Design review of a nanobody against a fungal glycolipid transfer protein domain

The starting design is a 116-residue nanobody that sits on a largely helical, hydrophobic face of a glycolipid transfer protein domain-containing protein from Basidiomycota. All structures and binding effects here are computed estimates, and only experiments could confirm them.

Target sequence: MAPYLERVKSFADVPVTDAGVDTLQFLEACEGLVGLFDLLGSTAFAVVQSDLRGNITKVRTRYDAHPAQSGTLEQLVENEKGEKKRVATEGLMWLLRGLSFTCKSLQNAQGDKTQELAPAFTKGYENSLKQYHNFVVKGVFSVAMKACPYRKDFYAKLAADPEGGEPASQEKVDAELDKWLAALDAIVKRMEEFYAKGGHSKGL

Starting nanobody: QLQLVESGGGLVQAGGSLRLSCTASGSPDILGWFRQGPGKEREFVAYITVKTGSTYYADSVKGRFTISRDNAKNTLYLQMNSLKSEDTAVYYCAAVFNGLLGENVWGKGTRVTVSS

Predicted structure:
Amino acid sequence: MAPYLERVKSFADVPVTDAGVDTLQFLEACEGLVGLFDLLGSTAFAVVQSDLRGNITKVRTRYDAHPAQSGTLEQLVENEKGEKKRVATEGLMWLLRGLSFTCKSLQNAQGDKTQELAPAFTKGYENSLKQYHNFVVKGVFSVAMKACPYRKDFYAKLAADPEGGEPASQEKVDAELDKWLAALDAIVKRMEEFYAKGGHSKGL
Amino acid sequence: QLQLVESGGGLVQAGGSLRLSCTASGSPDILGWFRQGPGKEREFVAYITVKTGSTYYADSVKGRFTISRDNAKNTLYLQMNSLKSEDTAVYYCAAVFNGLLGENVWGKGTRVTVSS
Repeated sequence: MAPYLERVKSFADVPVTDAGVDTLQFLEACEGLVGLFDLLGSTAFAVVQSDLRGNITKVRTRYDAHPAQSGTLEQLVENEKGEKKRVATEGLMWLLRGLSFTCKSLQNAQGDKTQELAPAFTKGYENSLKQYHNFVVKGVFSVAMKACPYRKDFYAKLAADPEGGEPASQEKVDAELDKWLAALDAIVKRMEEFYAKGGHSKGL
Repeated sequence: QLQLVESGGGLVQAGGSLRLSCTASGSPDILGWFRQGPGKEREFVAYITVKTGSTYYADSVKGRFTISRDNAKNTLYLQMNSLKSEDTAVYYCAAVFNGLLGENVWGKGTRVTVSS
């Protein structure tokens, strides 16, 4: 039917208002990002996907328990603030860090069309998650990044129609990916600023 | 409580073999082996994903070491073959919980000495 980014909820379609980032539509878009790791074709990324899904679940569980107070991510975090364990706030913090890693890695690939995915992801990791990871987790990510496919193979999978139709042009894939990344980057930066202003990472 | 207990370290001649064991309580997402040689920083050796059983190795040990797990006994193994003097280290078992949130547990280590 359509290339990958047209088959998932785009971050560009997640409502962002003065009240905040729409919780459910954000989580739906996150599922599309998790599925993107399947296109990398390495089982080494399965642990990254599992981590992202676990954090999505923490946020969704809070939403399901307190829907009237969780319509935006900001509201969800503020309404958990007084609780002994801020499971969803912590889960969202780690989810955002994983999203930042993914965003920066793919921006590196888009910014230099000659760069293969392994160095693009390595640079993305160094500028995002590495600062938060202990030695064990650094080892796990090192393995995953070395297992990245060739750039052309990944971009071909982004372009492919799984129902056998004509693949999208690489020009279209690049345009869609840039739009998707710009929206993702904006949401991540907004939420990082929100956490900093409110001190929501404190004690986590 | 969350505990990792290593065993199986010892003195072995170069070219020899040794099998390390680690008992791990709880339900980790990842189990692995790390090592620290004399005067060196701790380095990755191998890990296994608990759910899928996928294995990953450092280049320095690939083809010589095999990581495995007995799910029924909650025991992680490292079979070390064709040992070299540079494999001399304290070997640590490690577990990662809750995906990659950074919660890790380390064992106290077991010493492996490879004599030439």

Numbering is sequential along each chain and follows no antibody scheme. Binder Phe34 and Trp106 cover target Phe135 and Val136, with binder Arg42 also against the former and binder Ala94, Val96 and Asn104 around the latter. Binder Ile30, Phe44 and Tyr47 share a patch formed by target Val47, Val140 and Val143, while binder Tyr56 hydrogen-bonds to target Thr43 and Ala44. In the binder's CDR3 loop, Leu100 lies against target Val47, Val48, Asp51 and Phe141, Leu101 meets target Trp94, and Gly102 and Asn104 hydrogen-bond to target Asn134.

Each variant edits the template, meaning the best nanobody so far, and is compared with it. Edits carry forward only when their variant becomes the template.

G102T leaves predicted binding about unchanged. Binder Gly102 bonds to target Asn134 through its backbone, which threonine could in principle also do. The variant has no reliable modelled pose, so the fate of that bond is unknown, and the template keeps glycine.

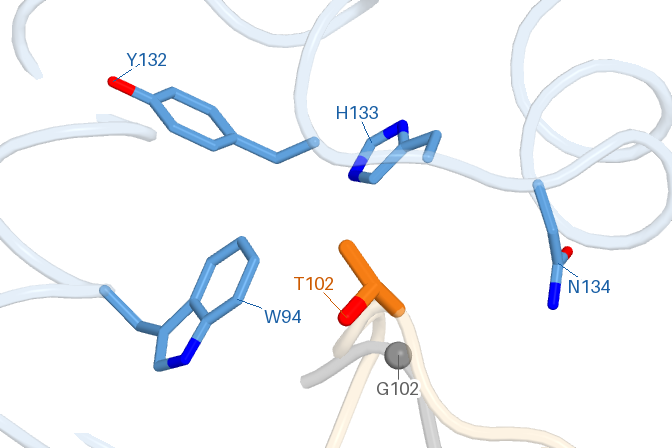
G102T is shown with target Trp94, Tyr132, His133 and Asn134, with the old side chain gray, the new one orange and target residues blue, as in all close-ups. Dashes in these pictures mark polar contacts in a single prediction; only those that persist from model to model count as bonds in the text.

Y56T is inferior by the score. Binder Tyr56 hydrogen-bonds to the target loop at Thr43 and Ala44 and rests against target Ala44 and Val143. Threonine retains a hydroxyl but is probably too short to span these sites, although its placement is too uncertain to confirm this.

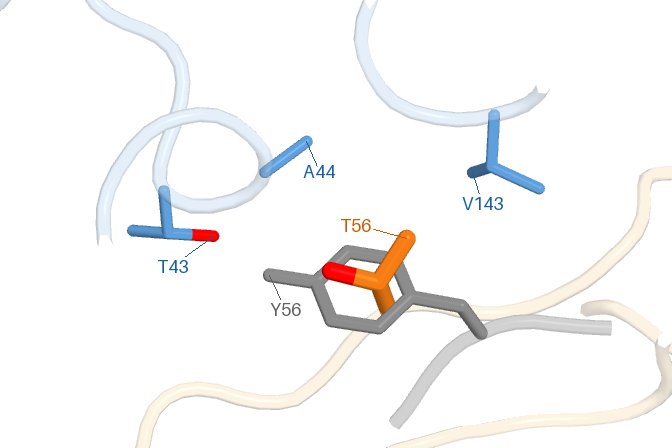
Y56T is shown with target Thr43, Ala44 and Val143.

G99R+L100T is predicted to weaken binding. In the template, binder Gly99 only grazes target Asp51, while binder Leu100 covers the hydrophobic residues beside it. Threonine offers less nonpolar surface, and any attraction between arginine and the aspartate apparently fails to rescue the pair. With no dependable pose, neither edit can be singled out.

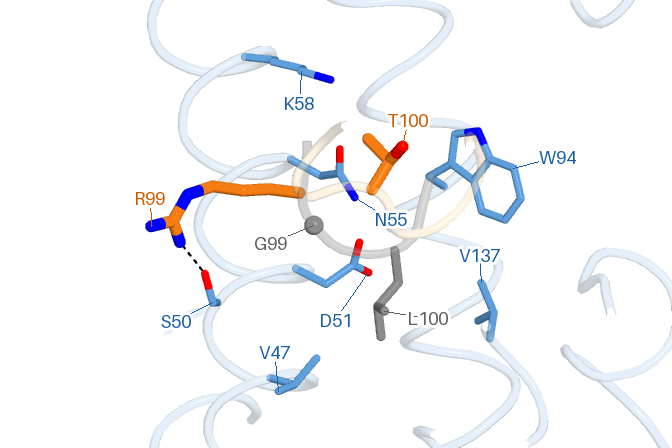
G99R+L100T is shown with target residues including Val47, Asp51, Trp94 and Val137.

With L101M, the score is essentially level. Methionine keeps the leucine's contact with target Trp94 and also reaches target Asp51, to no evident benefit. Either flexible nonpolar side chain seems adequate beside the indole ring, and leucine stays.

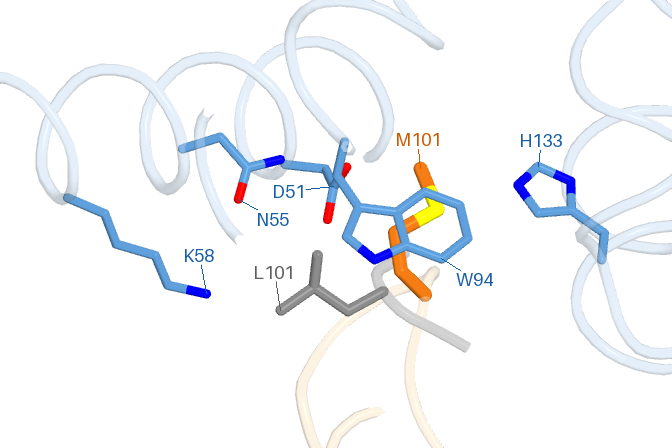
L101M is shown with target Asp51, Asn55, Lys58, Trp94 and His133.

S54N+V96G is inferior to the template by the score. Binder Ser54 only brushes target Thr43, whereas binder Val96 sits against target Val136. Glycine removes that side chain and may loosen the base of CDR3, but the complex is not modelled with confidence and the asparagine could also contribute.

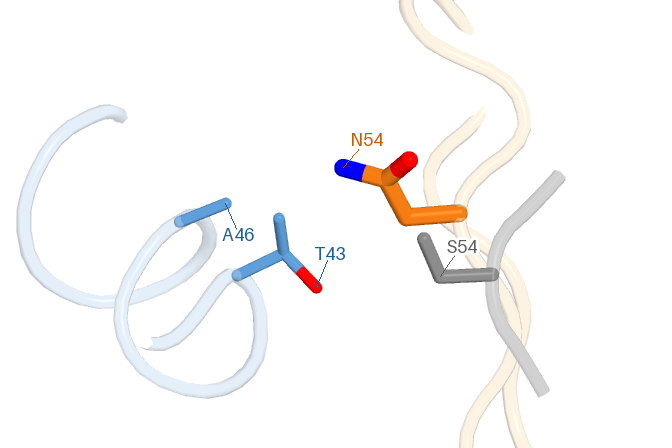
S54N is shown with target Thr43 and Ala46.

T49Q+G99L is predicted to strengthen binding and becomes the template. Binder Thr49 has no stable target contact, but the longer Gln49 hydrogen-bonds to the backbone of target Thr43 and Ala44 and touches target Val47. Binder Leu99, replacing a glycine that hardly meets the target, lies against target Val47, Val48, Val137, Val140 and Phe141, and its backbone bonds to target Asp51.

The surroundings adjust too. Binder Leu100 now reaches target Leu52, Leu129 and His133, and binder Ser54 bonds to target Thr43. Binder Val96 leaves target Val136, and binder Asp29 comes near the like charge of target Asp51. Fuller hydrophobic burial and added hydrogen bonding plausibly outweigh these costs, though the gain belongs to the edits jointly.

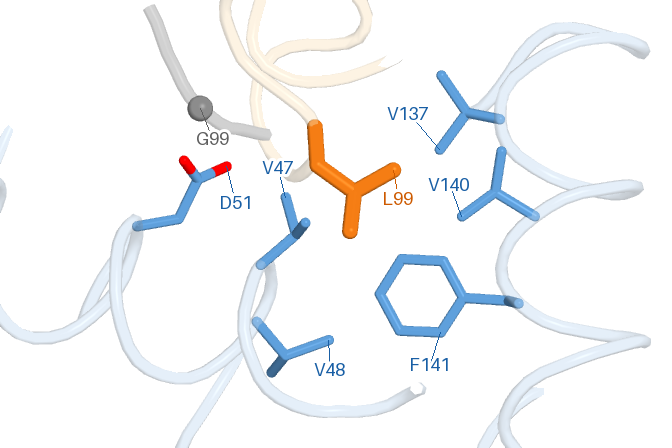
G99L is shown with target Val47, Val48, Asp51, Val137, Val140 and Phe141, with the old binder laid onto the new pose.

For Q49M+L100A, the prediction is weaker binding. Methionine still touches target Val47 but lacks the amide that bonds to the target backbone. Alanine keeps the backbone bond to target Asp51 and meets target Trp94, yet gives up target Leu52, Leu129, His133 and Phe141. Binder Ser54 also loses its hydrogen bond. Both edits could be costly, and easing the repulsion at binder Asp29 does not compensate.

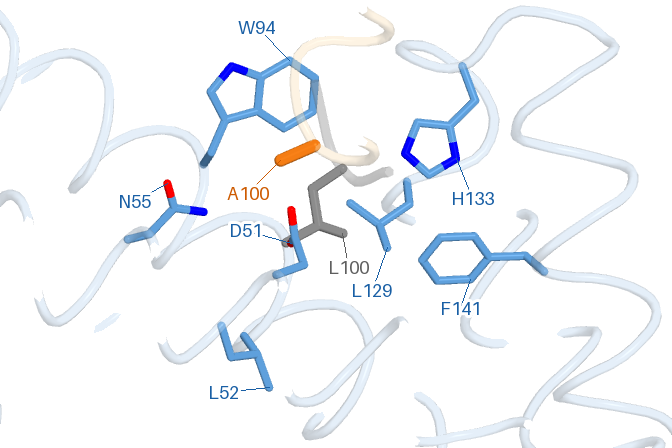
L100A is shown with target residues including Asp51, Leu52, Trp94, Leu129 and Phe141.

Y47V is far inferior by the score. The ring of binder Tyr47 lies across target Val140 and Val143, and the valine variant has no trustworthy pose. A small branched side chain probably cannot bridge that gap, suggesting that hydrophobic character alone is insufficient here.

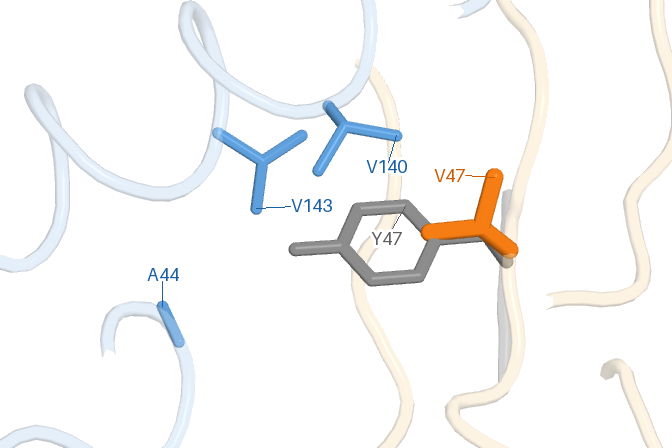
Y47V is shown with target Ala44, Val140 and Val143.

N98H+L100Y is expected to weaken binding. Binder Asn98 has only a glancing contact with target Asp51, and histidine finds no steady partner. Binder Tyr100 contacts target Trp94, Leu129 and Phe141, among others, but loses the backbone bonds to target Asp51 and His133. Binder Leu99 loses its bond to target Asp51 as well. The bulky ring may displace the loop, though its effect is not separated from the histidine's.

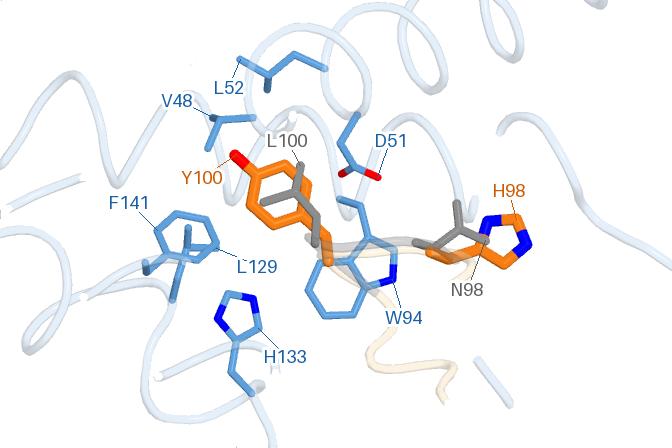
N98H+L100Y is shown with target residues including Asp51, Trp94, Leu129, His133 and Phe141.

I30W+Q49M is predicted to weaken binding greatly. Binder Ile30 fits against target Val47 and Val140, where tryptophan may be too large, and methionine again removes the hydrogen-bonding amide of binder Gln49. Both explanations are tentative because the variant settles into no convincing arrangement.

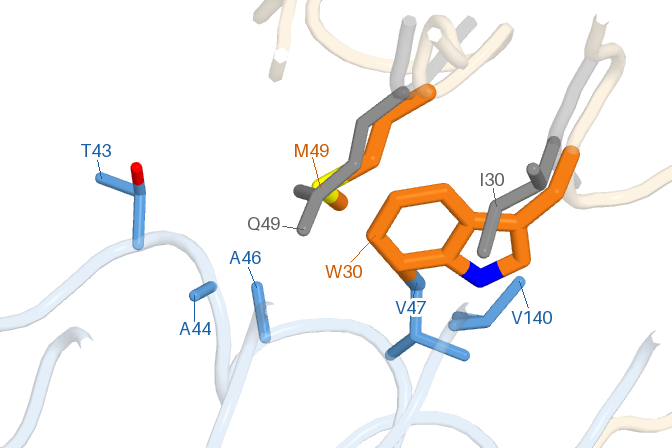
I30W+Q49M is shown with target Thr43, Ala44, Ala46, Val47 and Val140.

L100I is far superior by the score and is carried forward. Isoleucine preserves the backbone bonds to target Asp51 and His133 and the packing against target Asp51 and Leu52, while the leucine's contacts with target Leu129 and Phe141 drop away. Binder Asp29 gains contact with target Val47, and binder Leu99 loses target Val48. These changes do not explain so large a gain. One possibility is that branching nearer the backbone steadies the loop in its bonded shape.

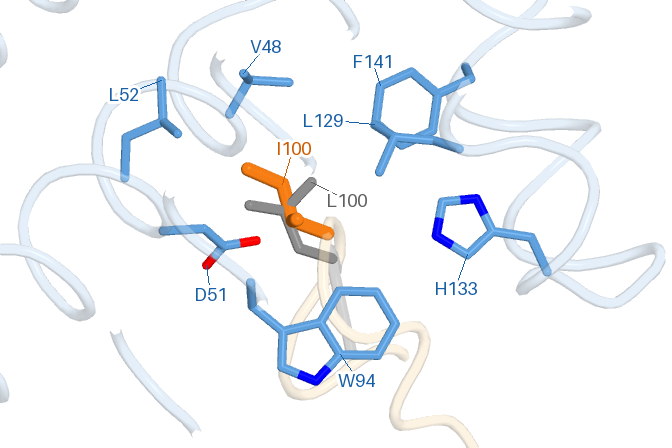
L100I is shown with target residues including Asp51, Leu52, Leu129, His133 and Phe141.

By the score, Q49T+L101H is far inferior. Threonine loses the glutamine's bond to the backbone of target Thr43 and scarcely reaches target Val47. Histidine keeps the contact with target Trp94 and adds a hydrogen bond to it, while binder Ile100 gains packing, so added contacts are no guarantee of improvement. Lost reach at binder position 49, a polar ring replacing binder Leu101, or both may be responsible.

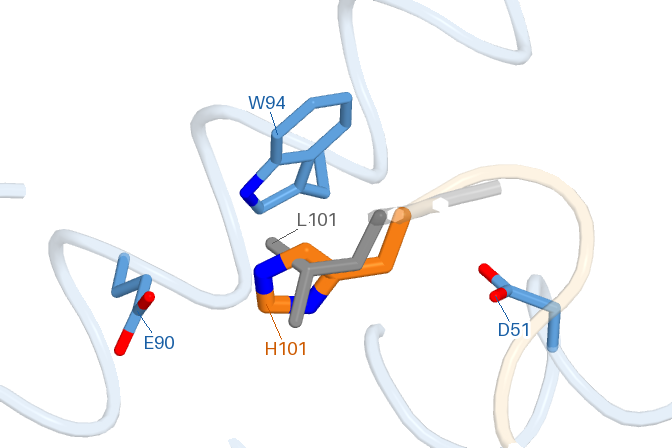
L101H is shown with target Asp51, Glu90 and Trp94.

N104D is predicted to weaken binding. Both side chains hydrogen-bond to target Asn134 and touch target Val136, and binder Leu99 even gains a backbone bond to target His133. The contacts leave the decline unexplained, but stripping water from a carboxylate beside a hydrophobic surface is a plausible cost.

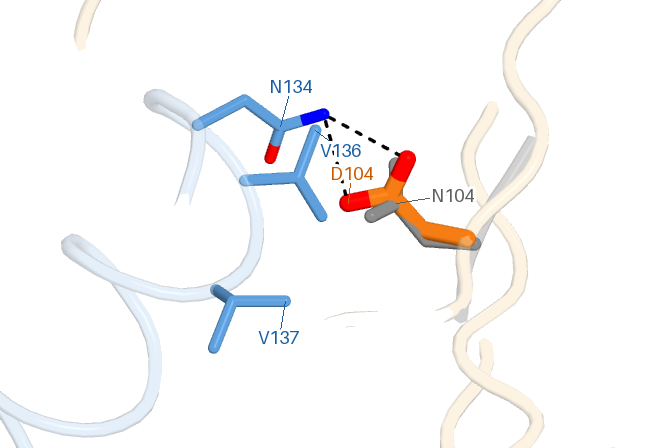
N104D is shown with target Asn134, Val136 and Val137.

D29K is predicted to strengthen binding and joins the template. Binder Asp29 places a negative charge near target Asp51. Lysine keeps the contact with target Val47, forms a salt bridge with that aspartate and hydrogen-bonds to target Ser50. Nearby, binder Asn98, Leu99 and Ile100 gain contacts with target Asp51, His133 and Trp94, respectively. Turning repulsion into attraction is the likeliest reason for the improvement.

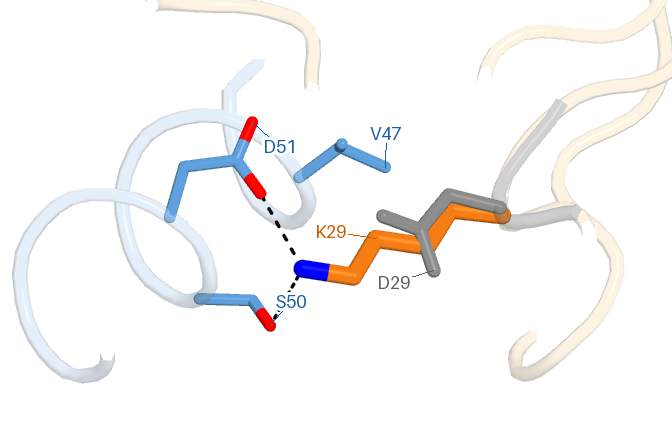
D29K is shown with target Val47, Ser50 and Asp51.

A94M comes out far inferior by the score. Methionine touches target Val136 just as alanine does, and binder Ile100 loses a contact it makes with target Leu129 in the current template. That small change hardly accounts for the drop. The longer side chain may crowd the space around target Val136 and shift the nanobody's seating.

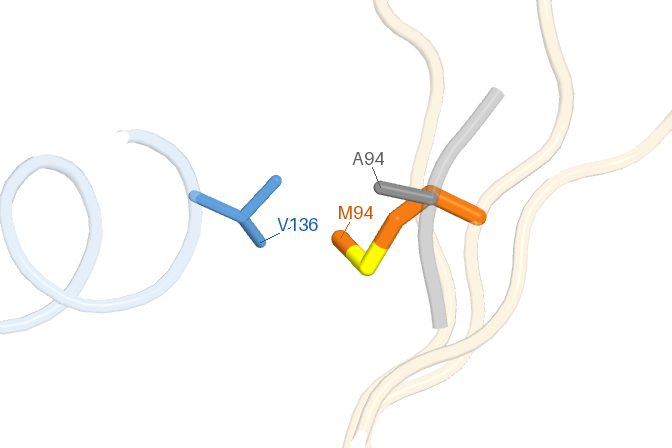
A94M is shown with target Val136.

The best design overall carries D29K+T49Q+G99L+L100I. It is far superior to the start by the score, and its interface is modelled with confidence.

Final nanobody: QLQLVESGGGLVQAGGSLRLSCTASGSPKILGWFRQGPGKEREFVAYIQVKTGSTYYADSVKGRFTISRDNAKNTLYLQMNSLKSEDTAVYYCAAVFNLILGENVWGKGTRVTVSS

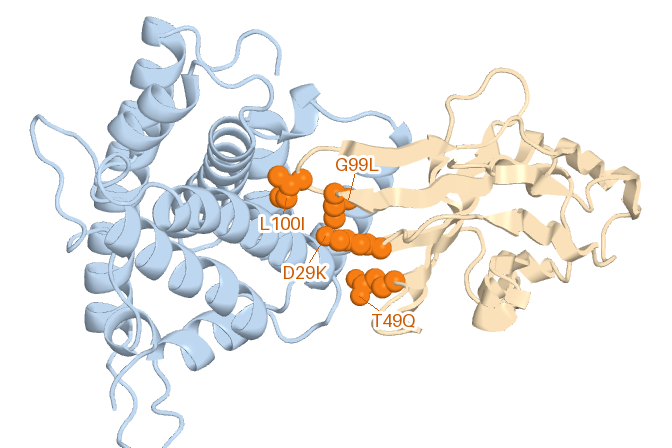
The final complex is shown with the target pale blue, the binder pale orange and the side chains that differ from the start as orange spheres.

The predictions favor a binder that covers this target's hydrophobic face with closely fitted side chains. Binder Phe34 and Trp106, never varied here, cover target Phe135 and Val136, alongside a small Ala94 and a neutral Asn104 on the binder. Tyrosines are preferred to the shorter residues tried at binder positions 47 and 56, near target Val143. In CDR3, the favored arrangement has Leu99 against the target's valines and Phe141, Ile100 against target Leu52, and leucine or methionine at binder position 101 beside target Trp94, with the loop backbone bonded to target Asp51 and His133.

Among polar partners, the predictions favor lysine at binder position 29 facing target Asp51, and probably glutamine at binder position 49 reaching the backbone of target Thr43. They disfavor negative charge at binder positions 29 and 104 and bulk at binder position 94. Less certainly, because the evidence comes from paired edits, they also argue against tryptophan at binder position 30, glycine at 96, and a small or aromatic side chain at 100.